User: A phenylalanine on a beta strand, with an asparagine from a helix nearby, marks this site on an esterase from Bacteroidota. How does my minibinder sit there?

Target: MARMKIEMPIEWHFETRIEVRVTDLNYGDHLGNQQFLAYAQEARVKFFAKFGLEELKFGGISLIQADAALVFKCEGHLNDIVCIEVAIERISSSSFNLFYRFTNETKNKLMAEIRTALVCFDYKTGRPVPLSEEALNSGIFD

Starting binder: SLEDFSIIAFERDGDKYTIRFEEGDKQFEAVFYVNDEDDSEFEVYMAGFMDDSPLEFALKILDELRQ

Structure prediction before any mutation:
Amino acid sequence: MARMKIEMPIEWHFETRIEVRVTDLNYGDHLGNQQFLAYAQEARVKFFAKFGLEELKFGGISLIQADAALVFKCEGHLNDIVCIEVAIERISSSSFNLFYRFTNETKNKLMAEIRTALVCFDYKTGRPVPLSEEALNSGIFD
Amino acid sequence: SLEDFSIIAFERDGDKYTIRFEEGDKQFEAVFYVNDEDDSEFEVYMAGFMDDSPLEFALKILDELRQ
């Protein structure tokens, strides 16, 4: 099976920084793999908030994750400063990609790249729905 | 929660790992590509999930393998 490669965007729309804390480490004394999801979530919440949007209700509509691809390049350790860049790319009337690039600024190394595909979804019908006018008018896709 | 996931199959073919797991009646598959020369380099691919829990479970399992 061929490996999938993430085509990262050229333009990044948001960034934030998190210092690795002792509680973020695993037994191997490095940033746990699942903590990248937590860091991504924090960056995503801040990014959405910049446009007046909520994570759980993206323009009033629930989101689900259709797929994800993650590439890890380098470990993070206690007290490292991790810069997280976020980009968004519309895919369809109901879906978009979020891209994350994790850079260890303390060591000047690329740590990870993540792409998630998200779909506006109605849990009551079990079907995708279009992006709301609130989301489209927020400017987040401009 | 992560406690609600059960591994139902684990396959290795060289540098490729495939883990199938379930939560209730939902099944998931994660594909990993590892680097035997540098365990800090790896890739994870997963589709067909609705929230972060299945992906978090997959990453946790891989993280524990690096112990």

Model: All structures and binding effects discussed here are computed predictions, not measurements. The binder's fourth strand pairs with the target strand running from Q65 to that phenylalanine, F72, while its helix lies against target N33, Q34 and L37. Each step is compared with the parent, meaning the best design so far.

User: Binder L55, in the helix, rests against target L37 and L70. Does L55V favour or disfavour binding?

Model: It strongly disfavours predicted binding. Valine still reaches both leucines, but binder Y45 loses its hydrogen bond to target M4. A shorter, beta-branched residue probably fills this space less well and suits a helix poorly.

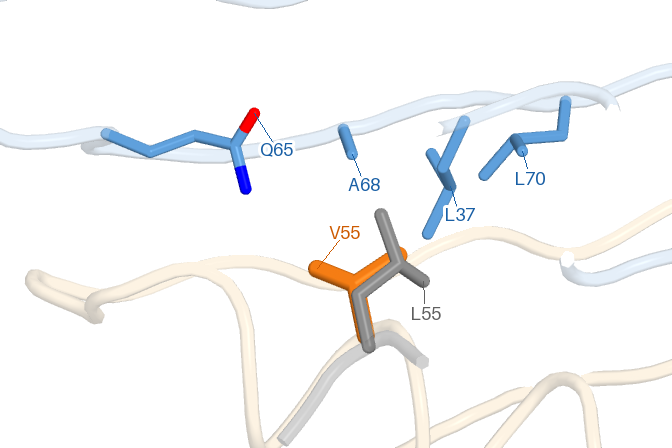
L55V by target L37, Q65, A68 and L70, with the old side chain gray, the new one orange and target residues blue. Each close-up shows one of several predicted models, with close polar atoms joined by dashes; the text counts only contacts that most of the models share.

User: Binder F49, in the fourth strand, covers target Q65, D67 and A68. Would F49N mature affinity?

Model: No, predicted affinity erodes. Asparagine touches only target I64, suggesting that a small polar group cannot replace the ring's broad cover.

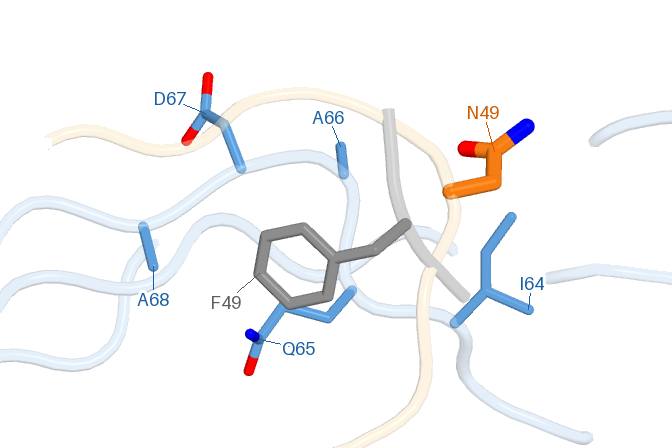
F49N along target I64 to A68.

User: In the same strand, binder F42 touches target N33 and F72, pairing backbones with the latter. Does F42I bind less or more avidly than the parent?

Model: About equally in the prediction, so the parent stays. Isoleucine gives up N33 but keeps both interactions with F72, which may be enough.

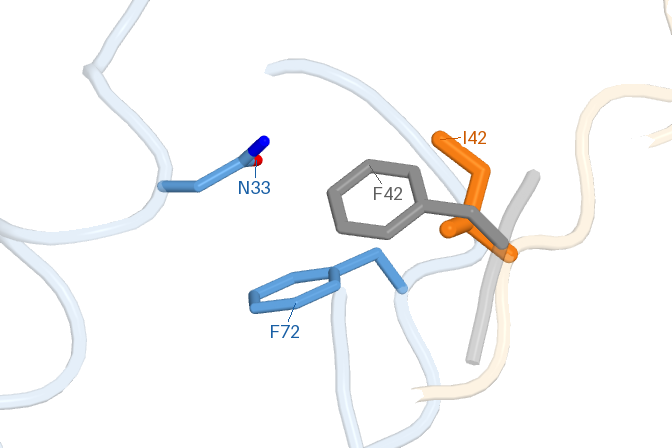
F42I beside target N33 and F72.

User: Binder strand residue E43 touches target R3 and V71, and helix residue R66 forms a salt bridge with target E75. Is E43D with R66N a help, a hindrance or neither?

Model: A predicted hindrance. D43 forms a salt bridge with R3 and touches target M4 and V71, but N66 has no steady partner and binder Y45 loses its hydrogen bond. Either mutation could be responsible.

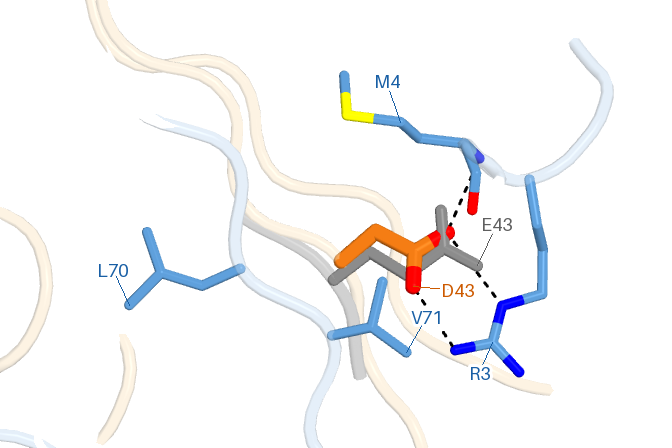
E43D among target R3, M4, L70 and V71.

User: Binder Y45, mid-strand, touches target M4 and A69 and hydrogen-bonds to the M4 backbone. Does Y45F favour or disfavour binding?

Model: It disfavours modelled binding. The ring keeps both contacts and only the hydrogen bond disappears, which points to a useful role for the hydroxyl.

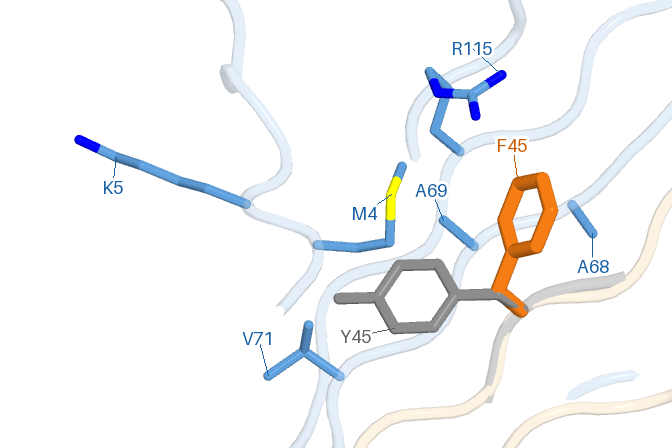
Y45F near target M4, A69, V71 and R115.

User: Binder K16, in the second strand, grazes target M1. Would K16R be affinity-maturing?

Model: No, predicted affinity stays flat. Arginine finds no lasting contact, as might be expected at the fringe of the interface.

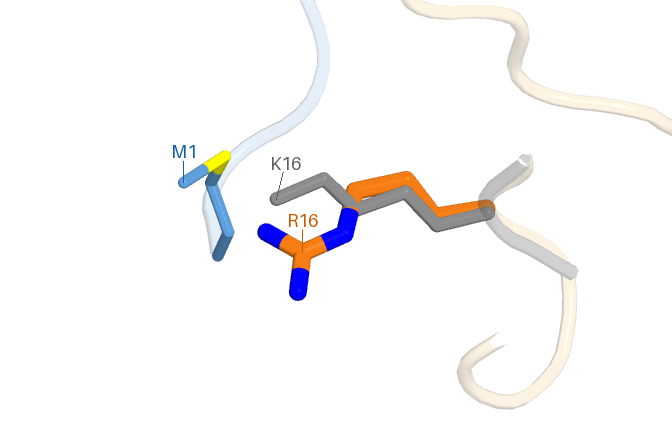
K16R with target M1.

User: Binder strand residue A47 touches target D67, and R66 pairs with target E75. Does A47W with R66M bind less or more avidly?

Model: Less avidly, by prediction. Tryptophan reaches nothing beyond D67, and methionine leaves E75. The lost charge pair is a plausible cause, though this step does not isolate it.

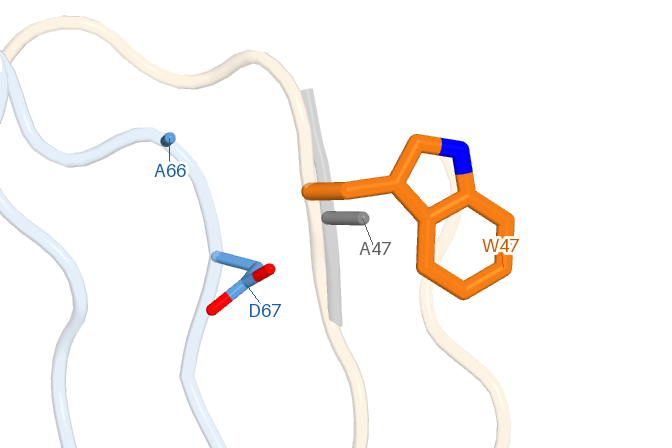
A47W beside target A66 and D67.

User: Back to binder F42, against target N33 and F72. What is your verdict on F42L?

Model: A hindrance to computed binding. Leucine touches F72 but loses the backbone hydrogen bond to it. Phenylalanine and isoleucine both favour strands more than leucine does, which may explain why they preserve the pairing.

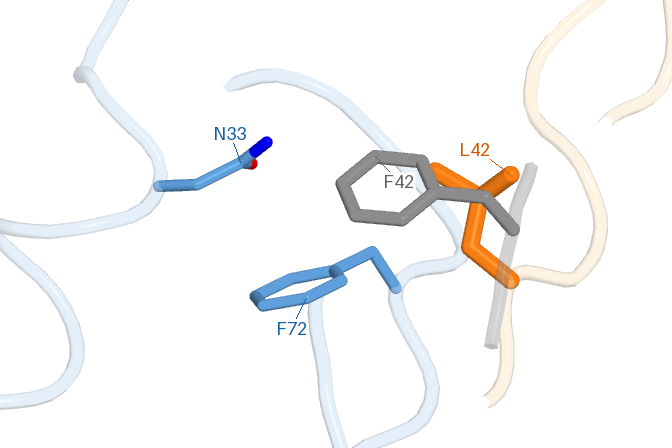
F42L beside target N33 and F72.

User: Again take binder A47, on target D67, and binder R66, on target E75. Does A47K with R66N favour or disfavour binding?

Model: It disfavours predicted binding. Lysine only brushes target A66 and D67, forming no salt bridge, and N66 loses E75. Each variant lacking R66 has fared worse, but always alongside another mutation.

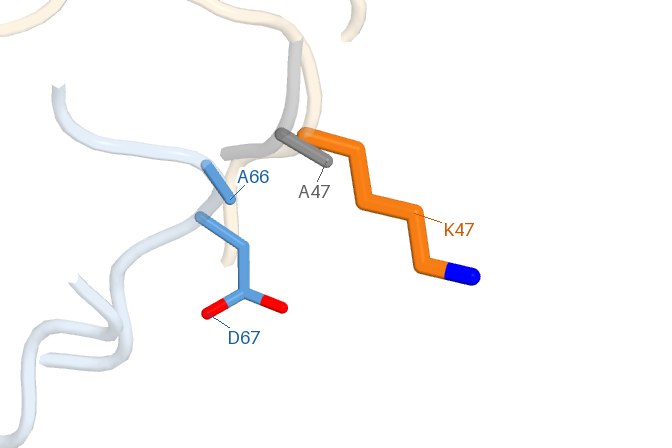
A47K beside target A66 and D67.

User: Binder loop residue M50 touches target I64, F121 and Y123 and pairs backbones with Q65. Would M50V mature affinity?

Model: Yes, predicted affinity improves, and this becomes the parent. Valine sheds those side-chain contacts but has a backbone hydrogen bond to Q65, whose backbone now pairs with binder F49. A smaller residue may let the strand's end settle better.

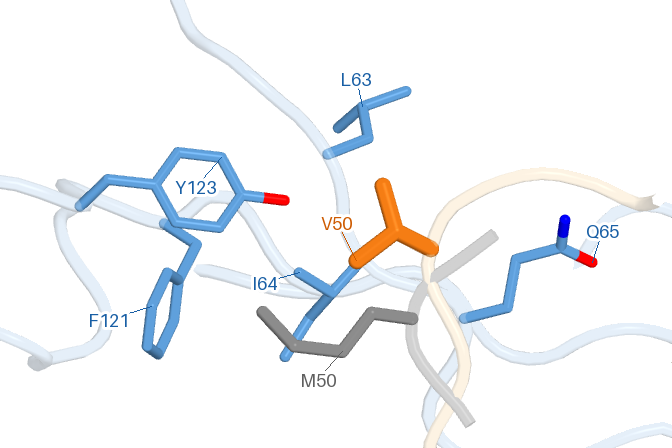
M50V near target I64, Q65, F121 and Y123.

User: Binder F49 now pairs with target Q65 and lies over Q65 and A68. Does F49V bind less or more avidly?

Model: Far less avidly in the model. Valine touches only Q65, and the backbone hydrogen bonds from binder positions 49 and 50 both vanish. Since asparagine also fares badly, the ring's size and shape seem to matter beyond hydrophobicity alone.

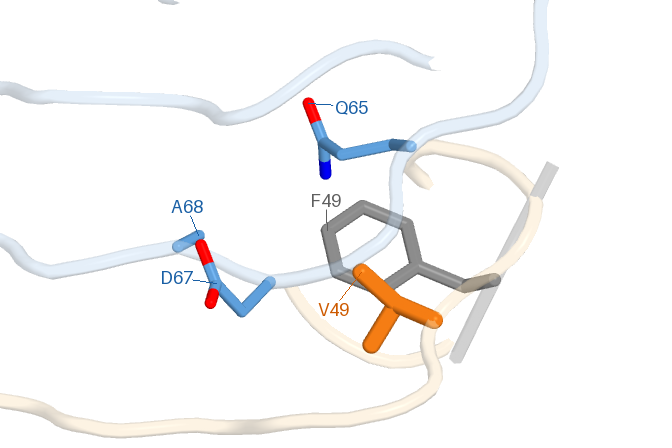
F49V against target Q65, D67 and A68.

User: Binder E43 now hydrogen-bonds to the target R3 backbone and touches V71, while helix residue E56 meets target Q34. Is E43A with E56A a help, a hindrance or neither?

Model: A predicted help, and both carry forward. A43 nestles against target M4 and V71, A56 skims Q34 and L37, and binder Y45 gains a hydrogen bond to target D67. Alanine may suit the nonpolar neighbours at 43 or steady the helix at 56, but the credit cannot be divided.

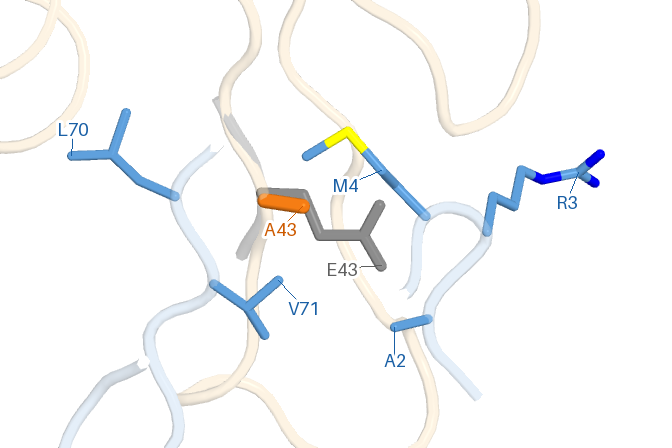
E43A among target R3, M4, L70 and V71.

User: Binder M46, in the fourth strand, pairs backbones with target A68. Does M46F favour or disfavour binding?

Model: It heavily disfavours predicted binding. The binder shifts, the A68 pairing goes, and the ring only grazes target Q65 to D67. A rigid ring probably cannot fit where flexible methionine does.

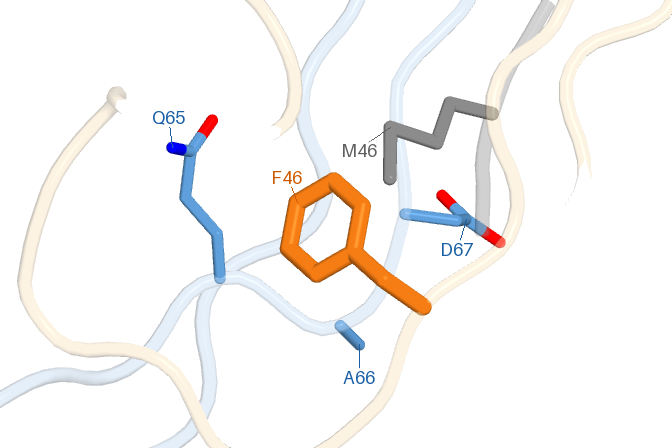
M46F near target Q65, A66 and D67, with the old binder laid onto the new pose.

User: Binder loop residue E41 forms a salt bridge with target K73, and binder L55 meets target L37 and L70. Would E41W with L55K mature affinity?

Model: No, predicted affinity erodes sharply, and the binder cannot be placed reliably. Putting a charge among leucines and removing a salt bridge could both hurt, but there are no trustworthy contacts to check.

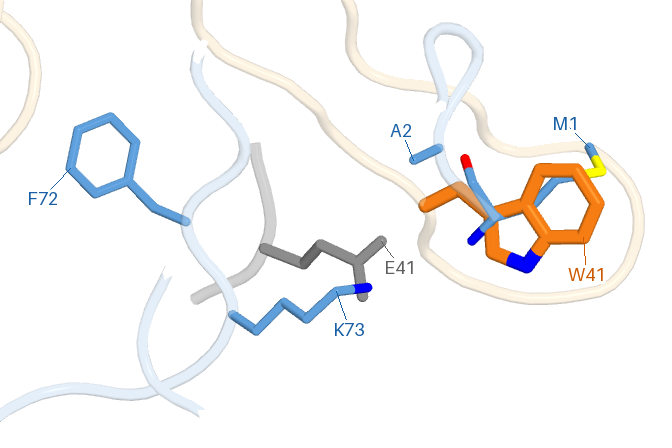
E41W near target M1, A2, F72 and K73, with the variant laid onto the parent's pose.

User: Binder S40, in that loop, brushes target F72 and K73. Does S40K bind less or more avidly?

Model: About equally, as modelled, so serine stays. Lysine reaches target E75 without forming a salt bridge, and is perhaps too exposed to add much.

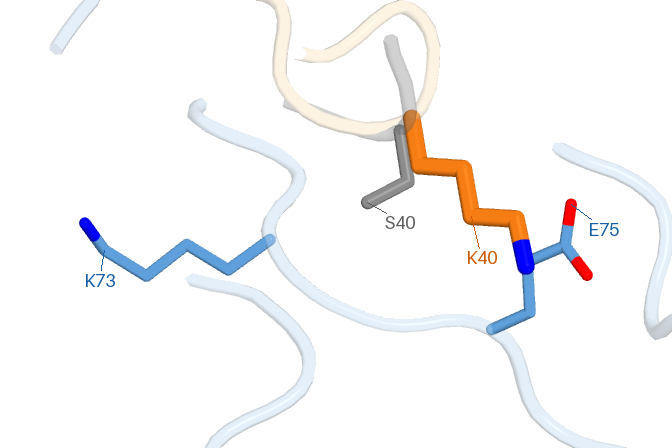
S40K beside target K73 and E75.

User: In this parent, binder V50 touches target I64 and its backbone hydrogen-bonds to Q65. What is your verdict on V50A?

Model: Neither help nor hindrance is predicted, so valine stays. Alanine loses I64 but keeps the hydrogen bond, suggesting that backbone placement counts for more here than side-chain burial.

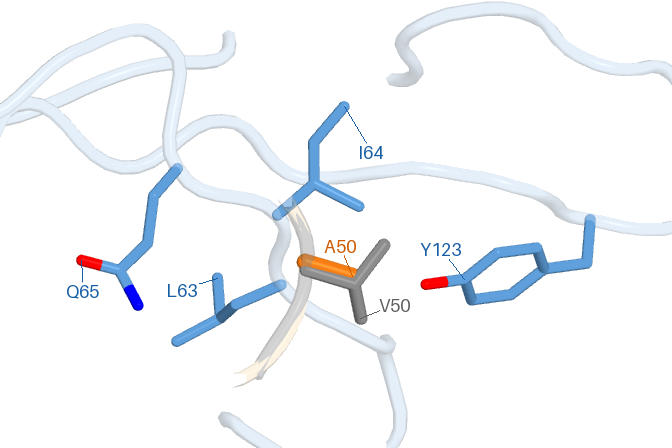
V50A near target L63, I64, Q65 and Y123.

User: Binder strand residue V44 meets target L70 through backbone and side chain, while loop residue D51 grazes target Q65. Does V44Q with D51E favour or disfavour binding?

Model: It greatly disfavours predicted binding, leaving no dependable bound arrangement. A polar amide against L70, in the middle of the pairing, is the likelier culprit, though D51E cannot be excluded.

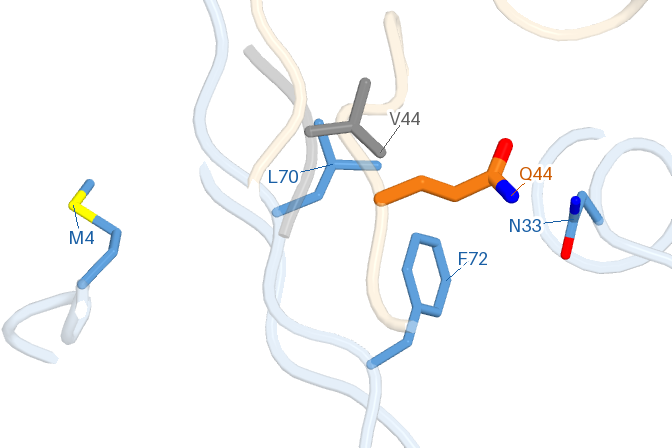
V44Q among target M4, N33, L70 and F72.

User: Binder Y33, in the third strand, leans on target R3 and M4. Would Y33W mature affinity?

Model: Yes, computed affinity rises, and this becomes the parent. Tryptophan keeps only M4, and binder S40 regains contact with target E75. The larger ring may cover methionine better, but the contacts alone do not explain the gain.

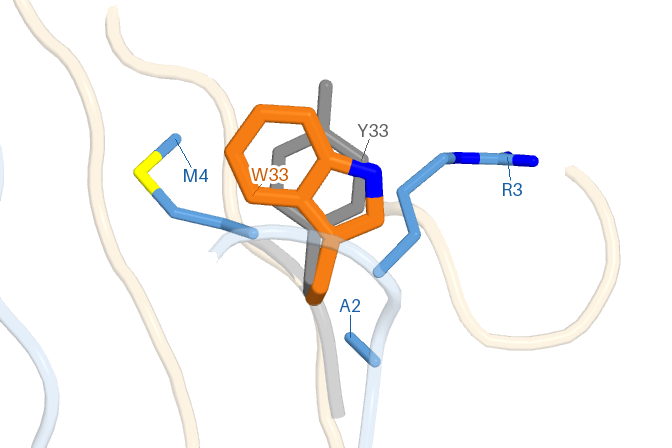
Y33W beside target A2, R3 and M4.

User: Binder V31, also in the third strand, has no lasting contact with the target. Does V31I bind less or more avidly?

Model: About equally by prediction, so the parent stands. Isoleucine likewise stays clear of the target, and a new contact between binder Q67 and target Y27 brings no evident benefit.

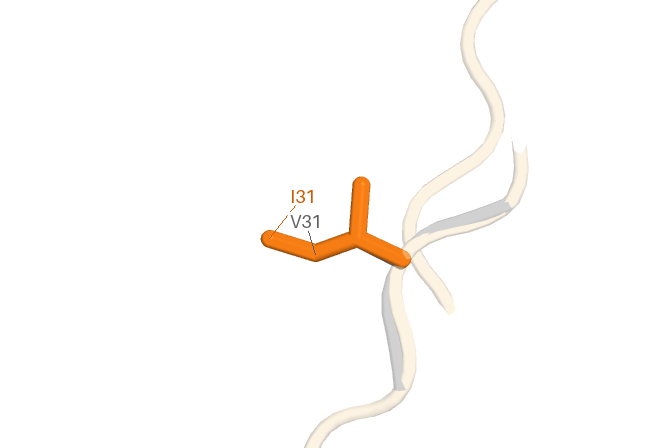
V31I, with no target residue close enough to draw.

User: Which design is best overall, and what does this target want?

Model: The best carries Y33W, E43A, M50V and E56A. It is predicted to bind far better than the start, with a confidently modelled interface.

Final binder: SLEDFSIIAFERDGDKYTIRFEEGDKQFEAVFWVNDEDDSEFAVYMAGFVDDSPLAFALKILDELRQ

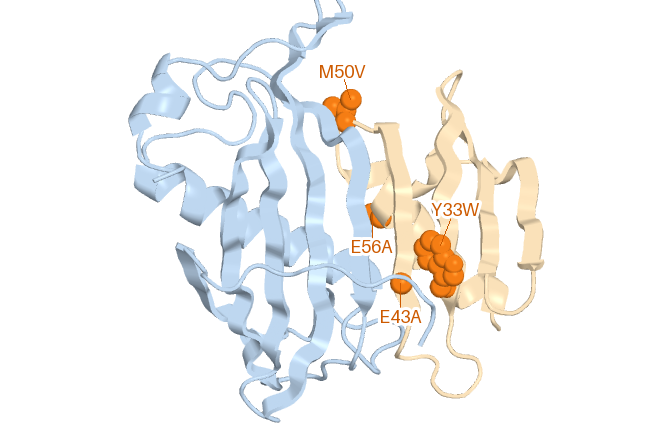
The final complex, with the target pale blue, the binder pale orange and side chains that differ from the start as orange spheres.

The predictions favour a binder strand whose backbone pairs with the target from Q65 to F72. Along that binder strand they prefer phenylalanine or isoleucine at 42, tyrosine with its hydroxyl at 45, flexible methionine at 46 and a broad phenylalanine ring at 49, followed by small valine or alanine at 50. Nonpolar V44 against target L70 is probably worth keeping.

In the binder helix, they favour leucine at 55 against target L37 and L70. Binder D52, L59 and D63 also carry the interface, meeting target R44, F72 and N26 respectively, though alternatives are untested. Tryptophan at binder 33 suits target M4, and alanines at binder 43 and 56 help as a pair.

The predictions argue against shrinking binder 49 or 55, removing the hydroxyl at 45, or placing leucine at 42 or phenylalanine at 46. More tentatively, because the evidence comes from paired mutations, they discourage polar residues at 44 or 55 and giving up the salt bridge from binder R66 to target E75.